Client: My target is a bacterial molybdopterin synthase sulfur carrier subunit, with this sequence: MINQEITPGFITVEFLGIPKLKAGVPFCKAPAGSLSSIINNLKNRFPKLSQEFLPSPSGKSHVLYSLNGDYFLNDPDTILLDGQQLLIISADAGG

The starting binder is a nanobody: EVQLVESGGGLVQPGRSLTLSCAASGFTASRVLMTWYRQAPGKQRELVAFIFRGITHYADSVKGRFTISRDNAKNSIYLQMNSLRPEDTALYYCAADLSYYDYDLPYELYWGQGTQVTVSS

This is the structural model for those sequences.
Amino acid sequence: MINQEITPGFITVEFLGIPKLKAGVPFCKAPAGSLSSIINNLKNRFPKLSQEFLPSPSGKSHVLYSLNGDYFLNDPDTILLDGQQLLIISADAGG
Amino acid sequence: EVQLVESGGGLVQPGRSLTLSCAASGFTASRVLMTWYRQAPGKQRELVAFIFRGITHYADSVKGRFTISRDNAKNSIYLQMNSLRPEDTALYYCAADLSYYDYDLPYELYWGQGTQVTVSS
């Protein structure tokens, strides 16, 4: 029996570099959850940014993900919790 | 006034080391994304490494050989370049993204003048 319900939380998404330009805002809130679910939420909300999440023809994403600027996130199944900050940073700042 | 001044470049033999410095003024380097770029003649400018908060990132071609660091007391970033190769020959630039410093600023990189690194026998 599960008697404990966890209130859905929110994370802060912060955009740095080209992602900031394409999102049109410096940050937003997104529902807490897996990195993949957060990325899907952002794709739906920021169409100009959506292409940055897709692999390039070389197979590499145009952005990097970081938890709070403390370390990179590489696993799409990583769970982000209420109150955490996800940084989305350009992997390529000029070419 | 925002200024970035690179130094430490020179002519070195393959396999040797150099340390580049970038002194920043007019802003606090620890609060923004700081990046080293390089451009060889006839090639596009490319990212070498960046530092932001507790994270660093490197181009695949320099991973394991180059290390970016920051000295907050000197408001400076550094690029330690080990095991240098002729392919590392380029003009190296320091750049800053001040748009995080003030969310109302547009994305724009501020650049130094560059410092030349030449790796040759």
């Amino acid at each position: 029996m599960i008697n404990q319900e966890i209130t859905p939380g929110f994370i802060t998404v912060e955009f740095l570099g080209i992602p900031k330009l394409k999102a049109g805002v410096p940050f937003c809130k997104a529902p807490a959850g897996s990195l993949s679910s957060i990325i899907n939420n952002l794709k739906n909300r920021f169409p100009k940014l959506s292409q940055e999440f897709l692999p390039s023809p070389s197979g590499k994403s145009h952005v990097l993900y970081s938890l709070n600027g403390d370390y990179f996130l590489n696993d799409p199944d990583t769970i982000l919790l209420d109150g955490q900050q996800l940084l989305i940073i350009s992997a390529d700042a000029g070419g | 006034e925002v200024q970035l001044v690179e130094s430490g470049g020179g002519l070195v033999q393959p396999g040797r080391s150099l340390t580049l410095s970038c002194a920043a003024s007019g802003f606090t380097a620890s609060r923004v994304l700081m990046t080293w770029y390089r451009q060889a003649p006839g090639k596009q400018r490319e990212l070498v490494a960046f530092i932001f908060r507790g994270i660093t990132h490197y181009a695949d071609s320099v991973k394991g050989r180059f290390t970016i660091s920051r000295d907050n007391a000197k408001n400076s970033i550094y690029l330690q370049m080990n095991s240098l190769r002729p392919e590392d020959t380029a003009l190296y630039y320091c750049a800053a993204d001040l748009s995080y410093y003030d969310y109302d600023l547009p994305y724009e990189l501020y650049w130094g003048q560059g410092t030349q690194v030449t790796v040759s026998s």

How does it sit?

Consultant: All the structures here are models of the two proteins together, and every binding outcome is a prediction drawn from them rather than a measurement. Numbering is sequential along each chain, without an antibody scheme.

In the binder's CDR2, Phe50 and Phe52 cover a hydrophobic patch formed by target Leu16, Leu64, Leu87 and Ile89. Binder Arg53 makes a salt bridge with target Glu14, and the next two residues hydrogen-bond to the backbone of target Gly69. CDR3 reaches target Gly17, Lys20 and Pro26.

Client: With that as the parent sequence, what about binder Tyr107 to His? The tyrosine rests on target Gly17.

Consultant: Predicted affinity falls sharply, and the candidate has no reliable pose. Glycine leaves its backbone exposed, and a broad ring may cover it better than the smaller, more polar histidine.

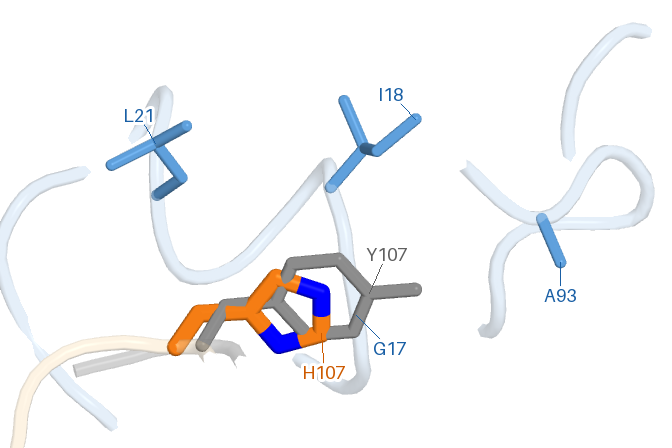
Tyr107 to His near target Gly17, Ile18 and Leu21, with the old side chain gray, the new one orange and target residues blue. Throughout, dashed lines are the polar contacts of just the one model drawn; the description keeps to bonds found in a majority of the models.

Client: And Leu33 to Lys with Gly54 to Arg? Leu33, in CDR1, grazes target Ile89, while Gly54 bonds to the backbone of target Gly69.

Consultant: Predicted binding is about the same, so the parent sequence stays. Lys33 lies against target Ile89, and Arg54 keeps the backbone bond while adding a salt bridge to target Asp70. The cost of placing lysine's charge on a hydrophobic patch may offset those contacts.

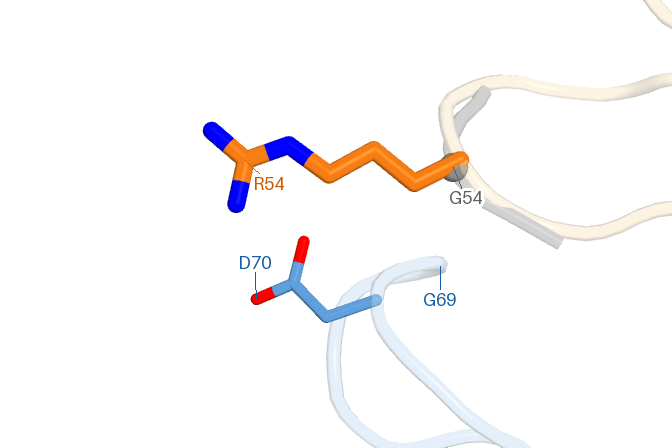
Gly54 to Arg beside target Gly69 and Asp70.

Client: Suppose we combine Phe50 to Tyr, Thr56 to Val, Tyr103 to Asp and Tyr107 to Ser. On the target, Phe50 touches Leu64 and Ile89, Thr56 brushes Phe72, Tyr103 meets Pro26 and Phe27, and Tyr107 covers Gly17.

Consultant: The calculation strongly disfavors that candidate and cannot place it with confidence. Losing two CDR3 rings and bringing a hydroxyl to a nonpolar patch are both plausible causes.

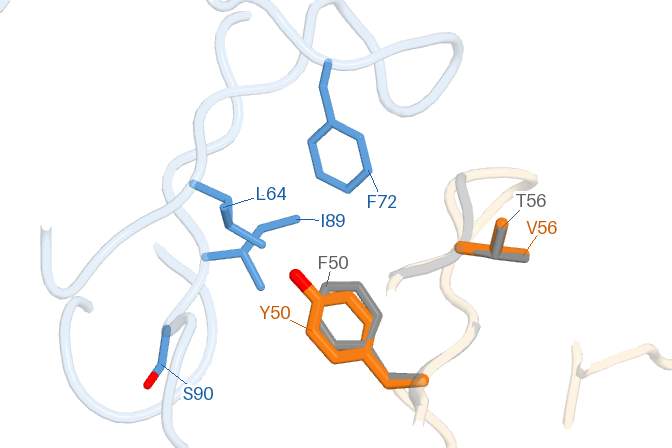
Phe50 to Tyr and Thr56 to Val, overlaid on the parent's pose near target Leu64, Phe72 and Ile89.

Client: What about Phe50 to Ile, Phe52 to Trp, Ile55 to Phe and Leu109 to Trp? The phenylalanines cover the hydrophobic patch, Ile55 lies along target Gly69 through Phe72, and Leu109 has no lasting contact.

Consultant: Together they are predicted to impair binding severely. No dependable pose emerges. Larger rings at 52 and 55 might crowd the target's strands, though the four effects can't be separated.

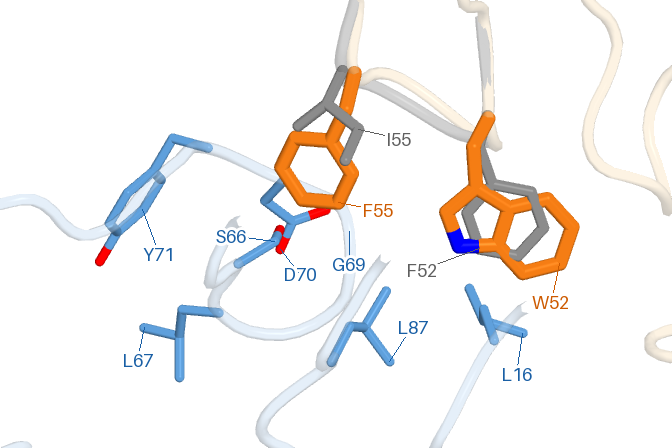
Ile55 to Phe and Phe52 to Trp, overlaid on the parent's pose near target Leu16, Gly69, Tyr71 and Leu87.

Client: Take Phe50 to Leu, Ser99 to Thr, Tyr100 to Phe and Tyr107 to Trp. Besides the contacts at 50 and 107, this involves Ser99's backbone bond to target Lys20, and Tyr100, which bonds to target Glu14 and touches target Leu16.

Consultant: Predicted affinity falls, and the pose is uncertain. Each substitution is conservative, but Phe100 lacks the bonding hydroxyl, and the others change shapes that may matter.

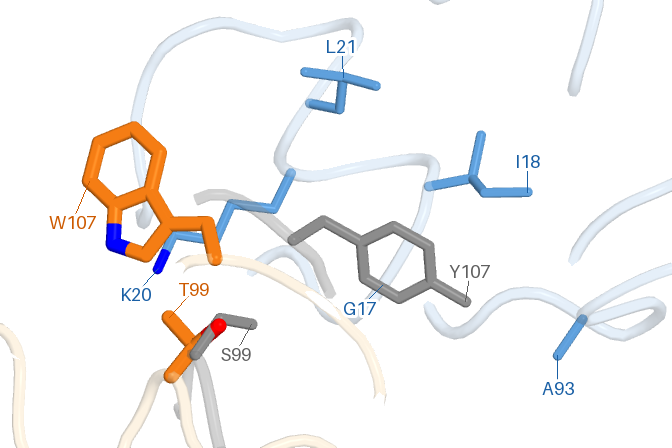
Tyr107 to Trp and Ser99 to Thr, overlaid on the parent's pose near target Gly17, Lys20 and Leu21.

Client: How does Gly54 to Arg fare with Ile55 to Leu? Both original residues bond to the backbone of target Gly69.

Consultant: The calculation shows no real preference, so neither is kept. Arg54 forms the salt bridge to target Asp70. Leu55 reaches target Ser66 but gives up its backbone bond and its contact with target Asp70, so gains and losses may cancel.

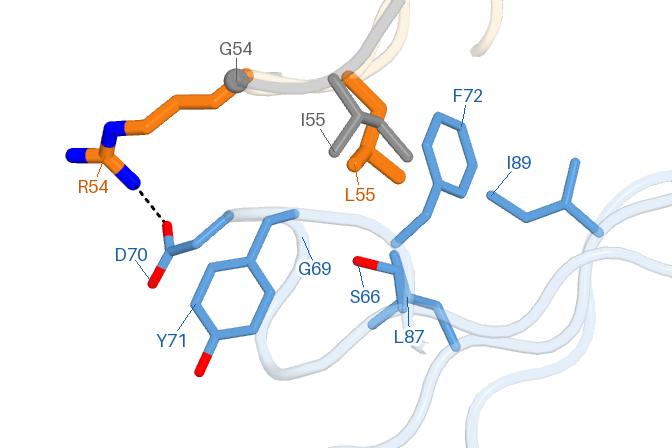
Ile55 to Leu and Gly54 to Arg among target Ser66, Gly69, Asp70 and Phe72.

Client: And Ile55 to Leu alone, along that same stretch of the target?

Consultant: Predicted affinity is essentially unchanged, and Ile55 stays. Binder positions 54 and 55 both lose their bonds to target Gly69, while binder Tyr37 and Phe50 pick up target Ala91. An aliphatic side chain of equal size seems tolerated.

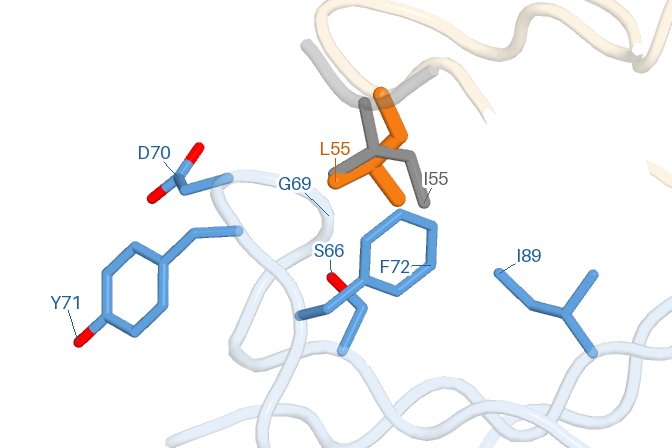
Ile55 to Leu near target Ser66, Gly69, Tyr71 and Phe72.

Client: What about Ile55 to Tyr, given that the isoleucine touches target Tyr71 and Phe72?

Consultant: That is predicted to weaken binding greatly, leaving no trustworthy pose. Since leucine is accepted, I infer that this site suits a medium aliphatic group and cannot accommodate a long ring with a polar tip, despite its aromatic neighbors.

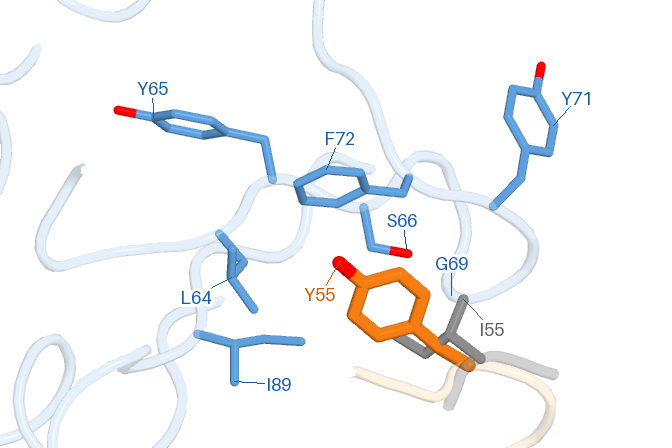
Ile55 to Tyr near target Ser66, Tyr71 and Phe72.

Client: And Gly54 to Arg by itself? Glycine offers only its backbone bond to target Gly69.

Consultant: It is predicted to improve binding, and this candidate becomes the parent sequence. Arg54 retains the bond and rests against target Asp70, while binder Asp97 gains a bond to the backbone of target Gly17. No salt bridge to target Asp70 appears here, so the added packing may matter more than charge pairing.

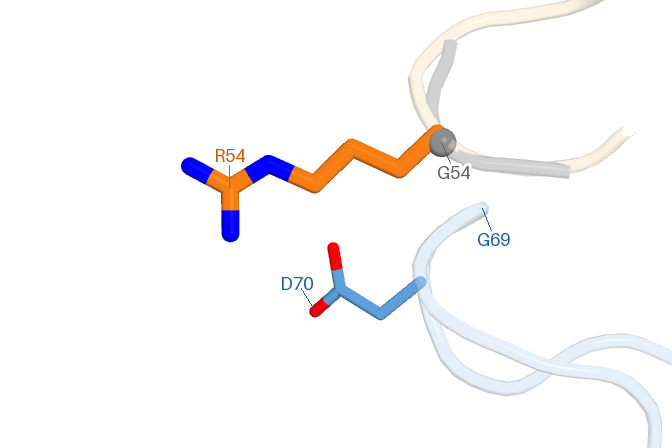
Gly54 to Arg with target Gly69 and Asp70.

Client: In CDR3, consider Asp97 to Asn, Ser99 to Asn, Tyr103 to Asp and Leu105 to Ile. On the target, Asp97 bonds to Gly17, Ser99 bonds to Lys20, Tyr103 covers Pro26 and Phe27, and Leu105 skims Lys20.

Consultant: Predicted binding holds about level, so the parent sequence stands. Asn97 loses its bond and Asp103 loses steady contact, but Asn99 bonds to target Glu14 and Lys20, and the binder gains contacts at target Ala91. These may compensate for one another.

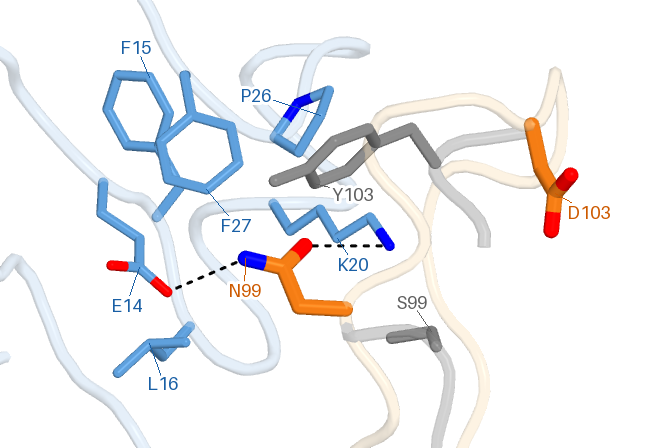
Ser99 to Asn and Tyr103 to Asp near target Glu14, Lys20, Pro26 and Phe27.

Client: What of Phe50 to Trp with Arg54 to Thr? Phe50 now touches target Leu64, Phe72 and Ile89, and Arg54 lies on target Asp70.

Consultant: Predicted affinity drops steeply, with no convincing pose. Tryptophan may be too bulky for that patch, although replacing the arginine could also contribute.

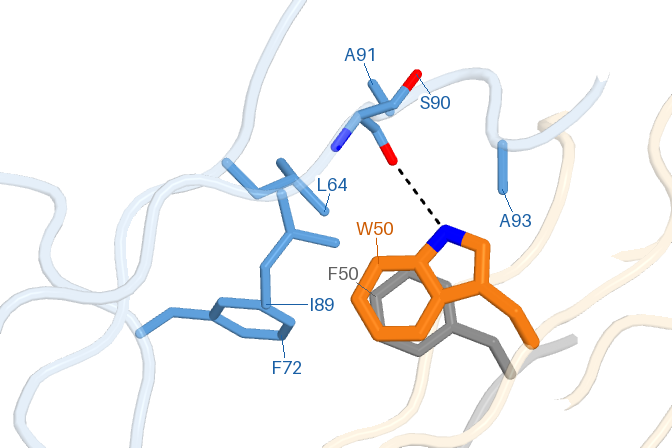
Phe50 to Trp among target Leu64, Phe72 and Ile89.

Client: And Phe50 to Val on that patch, with Tyr100 to Lys? Tyr100 bonds to target Glu14 and touches target Leu16.

Consultant: This pair is heavily disfavored by the calculation, and its placement is unresolved. Valine is probably too short to span the patch, but the loss of the ring at 100 clouds that reading.

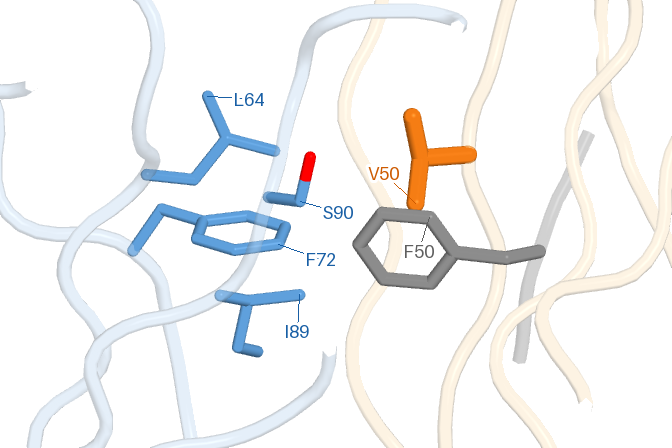
Phe50 to Val facing target Leu64, Phe72 and Ile89.

Client: How about Ala29 to Val and His57 to Tyr? Ala29 has no stable contact, and His57 touches target Leu64.

Consultant: They make little difference to predicted binding and aren't carried forward. Val29 stays out of the interface, and Tyr57 adds target Ala91 to the existing contact. An extra contact evidently need not raise predicted affinity.

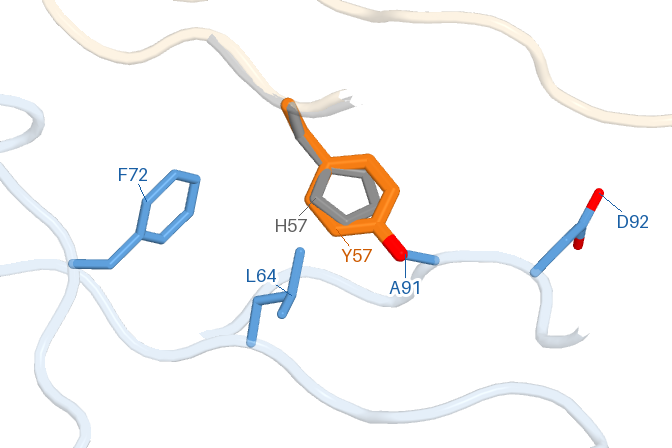
His57 to Tyr near target Leu64 and Ala91.

Client: Consider Phe52 to Tyr, Arg54 to Gly, His57 to Ser and Tyr100 to Glu. On the target, Phe52 covers Leu16 and Leu87, Arg54 meets Asp70, His57 meets Leu64, and Tyr100 bonds to Glu14.

Consultant: That set is predicted to impair binding badly, and it yields no reliable pose. It trims away packing at 54 and 57 and may put a negative charge beside target Glu14. No single substitution can be blamed.

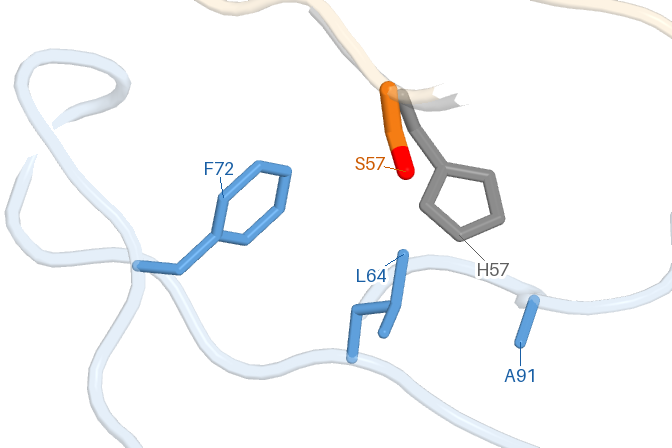
His57 to Ser, overlaid on the parent's pose near target Leu64, Phe72 and Ala91.

Client: What about Arg54 to Tyr with Ser99 to Lys? Arg54 contacts target Gly69 and Asp70, and Ser99 hydrogen-bonds to target Lys20.

Consultant: Predicted affinity rises, and both enter the parent sequence. Tyr54 keeps the arginine's contacts, suggesting that positive charge is optional there. Lys99 only grazes target Lys20, which now forms a salt bridge with binder Asp97 and bonds to the backbone of binder Leu98. Binder Tyr100 lets go of target Glu14 and Leu16. The CDR3 rearrangement may explain the gain, but neither substitution is isolated.

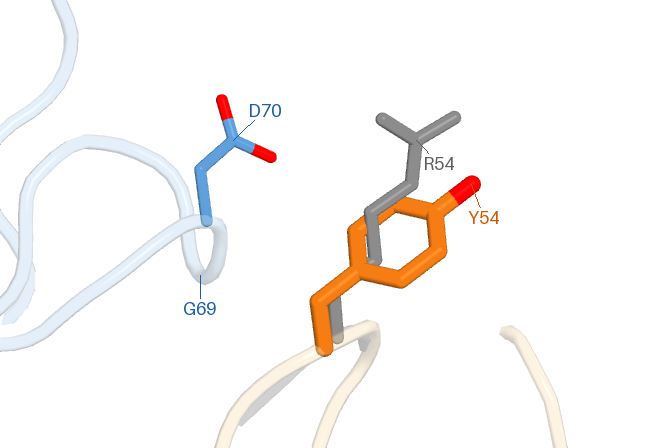
Arg54 to Tyr beside target Gly69 and Asp70.

Client: From there, take Ala29 to Val, Phe52 to Tyr, Tyr54 to Arg and Tyr100 to Ser. Ala29 is still out of contact, Phe52 touches target Leu87, Tyr54 meets target Gly69 and Asp70, and Tyr100 now rests on target Pro26.

Consultant: The combination is predicted to strengthen binding and becomes the parent sequence. The pose shifts. Tyr52 covers target Leu16 and Leu87 and hydrogen-bonds to target Glu14, while Arg53 and Arg54 form salt bridges with target Glu14 and Asp70, respectively. Val29 and Ser100 make no steady contact. Tyrosine plausibly suits the border between a hydrophobic patch and an acidic residue, though the credit belongs to the whole set.

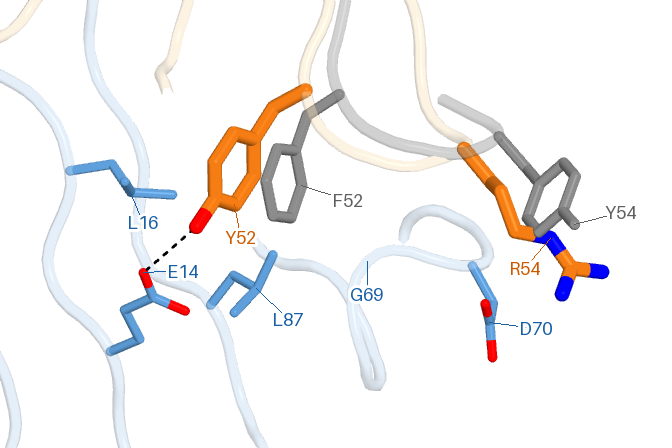
Phe52 to Tyr and Tyr54 to Arg with target Glu14, Leu16, Asp70 and Leu87.

Client: And Leu33 to Ile? The leucine now touches target Leu16 and Ile89.

Consultant: Predicted affinity falls a long way, so Leu33 stays. Ile33 keeps target Leu16 but misses target Ile89, and binder Tyr37 and Phe50 lose target Ala91. Branching nearer the backbone may stop the side chain from bridging the patch and unsettle its neighbors.

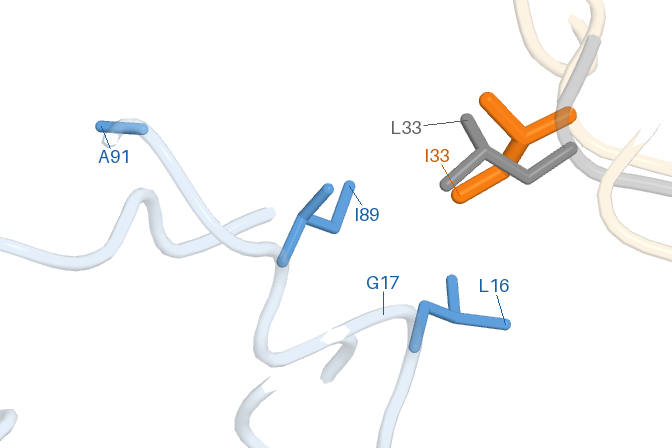
Leu33 to Ile near target Leu16, Ile89 and Ala91.

Client: What about Phe50 to Val, Asp97 to Asn, Tyr103 to Gln and Tyr107 to Val? On the target, Phe50 covers the hydrophobic patch, Asp97 holds Gly17 and Lys20, Tyr103 touches Leu21 and Lys48, and Tyr107 spans Gly17, Ile18, Leu21 and Gly94.

Consultant: The calculation disfavors it by a wide margin and gives no credible pose. Removing three rings and the charge that pairs with target Lys20 probably strips away too much of the interface.

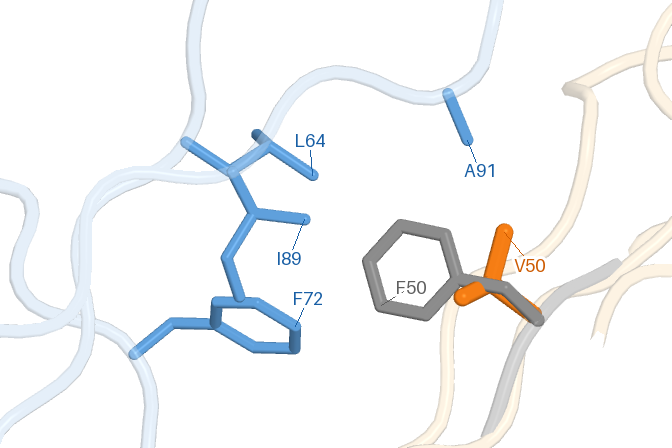
Phe50 to Val, overlaid on the parent's pose near target Leu64, Phe72, Ile89 and Ala91.

Client: Which candidate ranks highest overall?

Consultant: The one that differs from the start by Ala29 to Val, Phe52 to Tyr, Gly54 to Arg, Ser99 to Lys and Tyr100 to Ser: EVQLVESGGGLVQPGRSLTLSCAASGFTVSRVLMTWYRQAPGKQRELVAFIYRRITHYADSVKGRFTISRDNAKNSIYLQMNSLRPEDTALYYCAADLKSYDYDLPYELYWGQGTQVTVSS

It is predicted to bind far better than the starting design, with moderate confidence in the modeled interface.

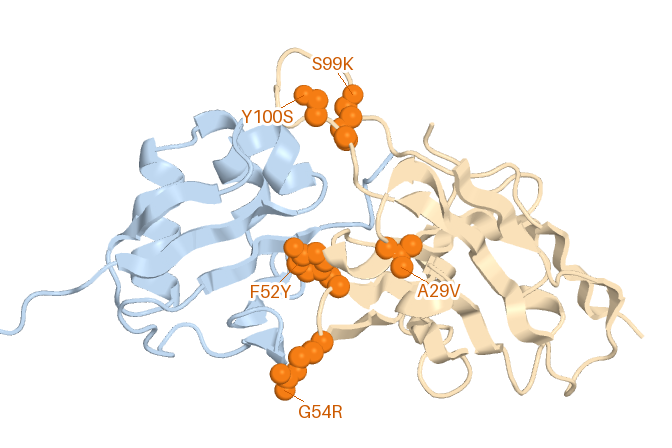
The whole final complex, with the target pale blue, the binder pale orange and side chains that differ from the start as orange spheres.

Client: So what does this target want from a binder?

Consultant: The predictions favor closely fitted hydrophobic cover for the target's strands: Leu33 across target Leu16 and Ile89, Phe50 on target Leu64, Phe72 and Ile89, and Ile or Leu at 55 beside target Tyr71. At the edge, the favored candidate meets target Glu14 with Tyr52 and Arg53. Position 54 does well with a long side chain, Arg or Tyr, against target Asp70 while its backbone bonds to target Gly69. In CDR3, the models favor Tyr107 over target Gly17, with Asp97 pairing with target Lys20, whereas positions 99, 100 and 103 appear more adaptable.

The clearest substitutions to avoid are Leu33 to Ile, Ile55 to Tyr and Tyr107 to His, each predicted to be very costly alone. Every candidate replacing Phe50 is also disfavored, though always alongside other substitutions.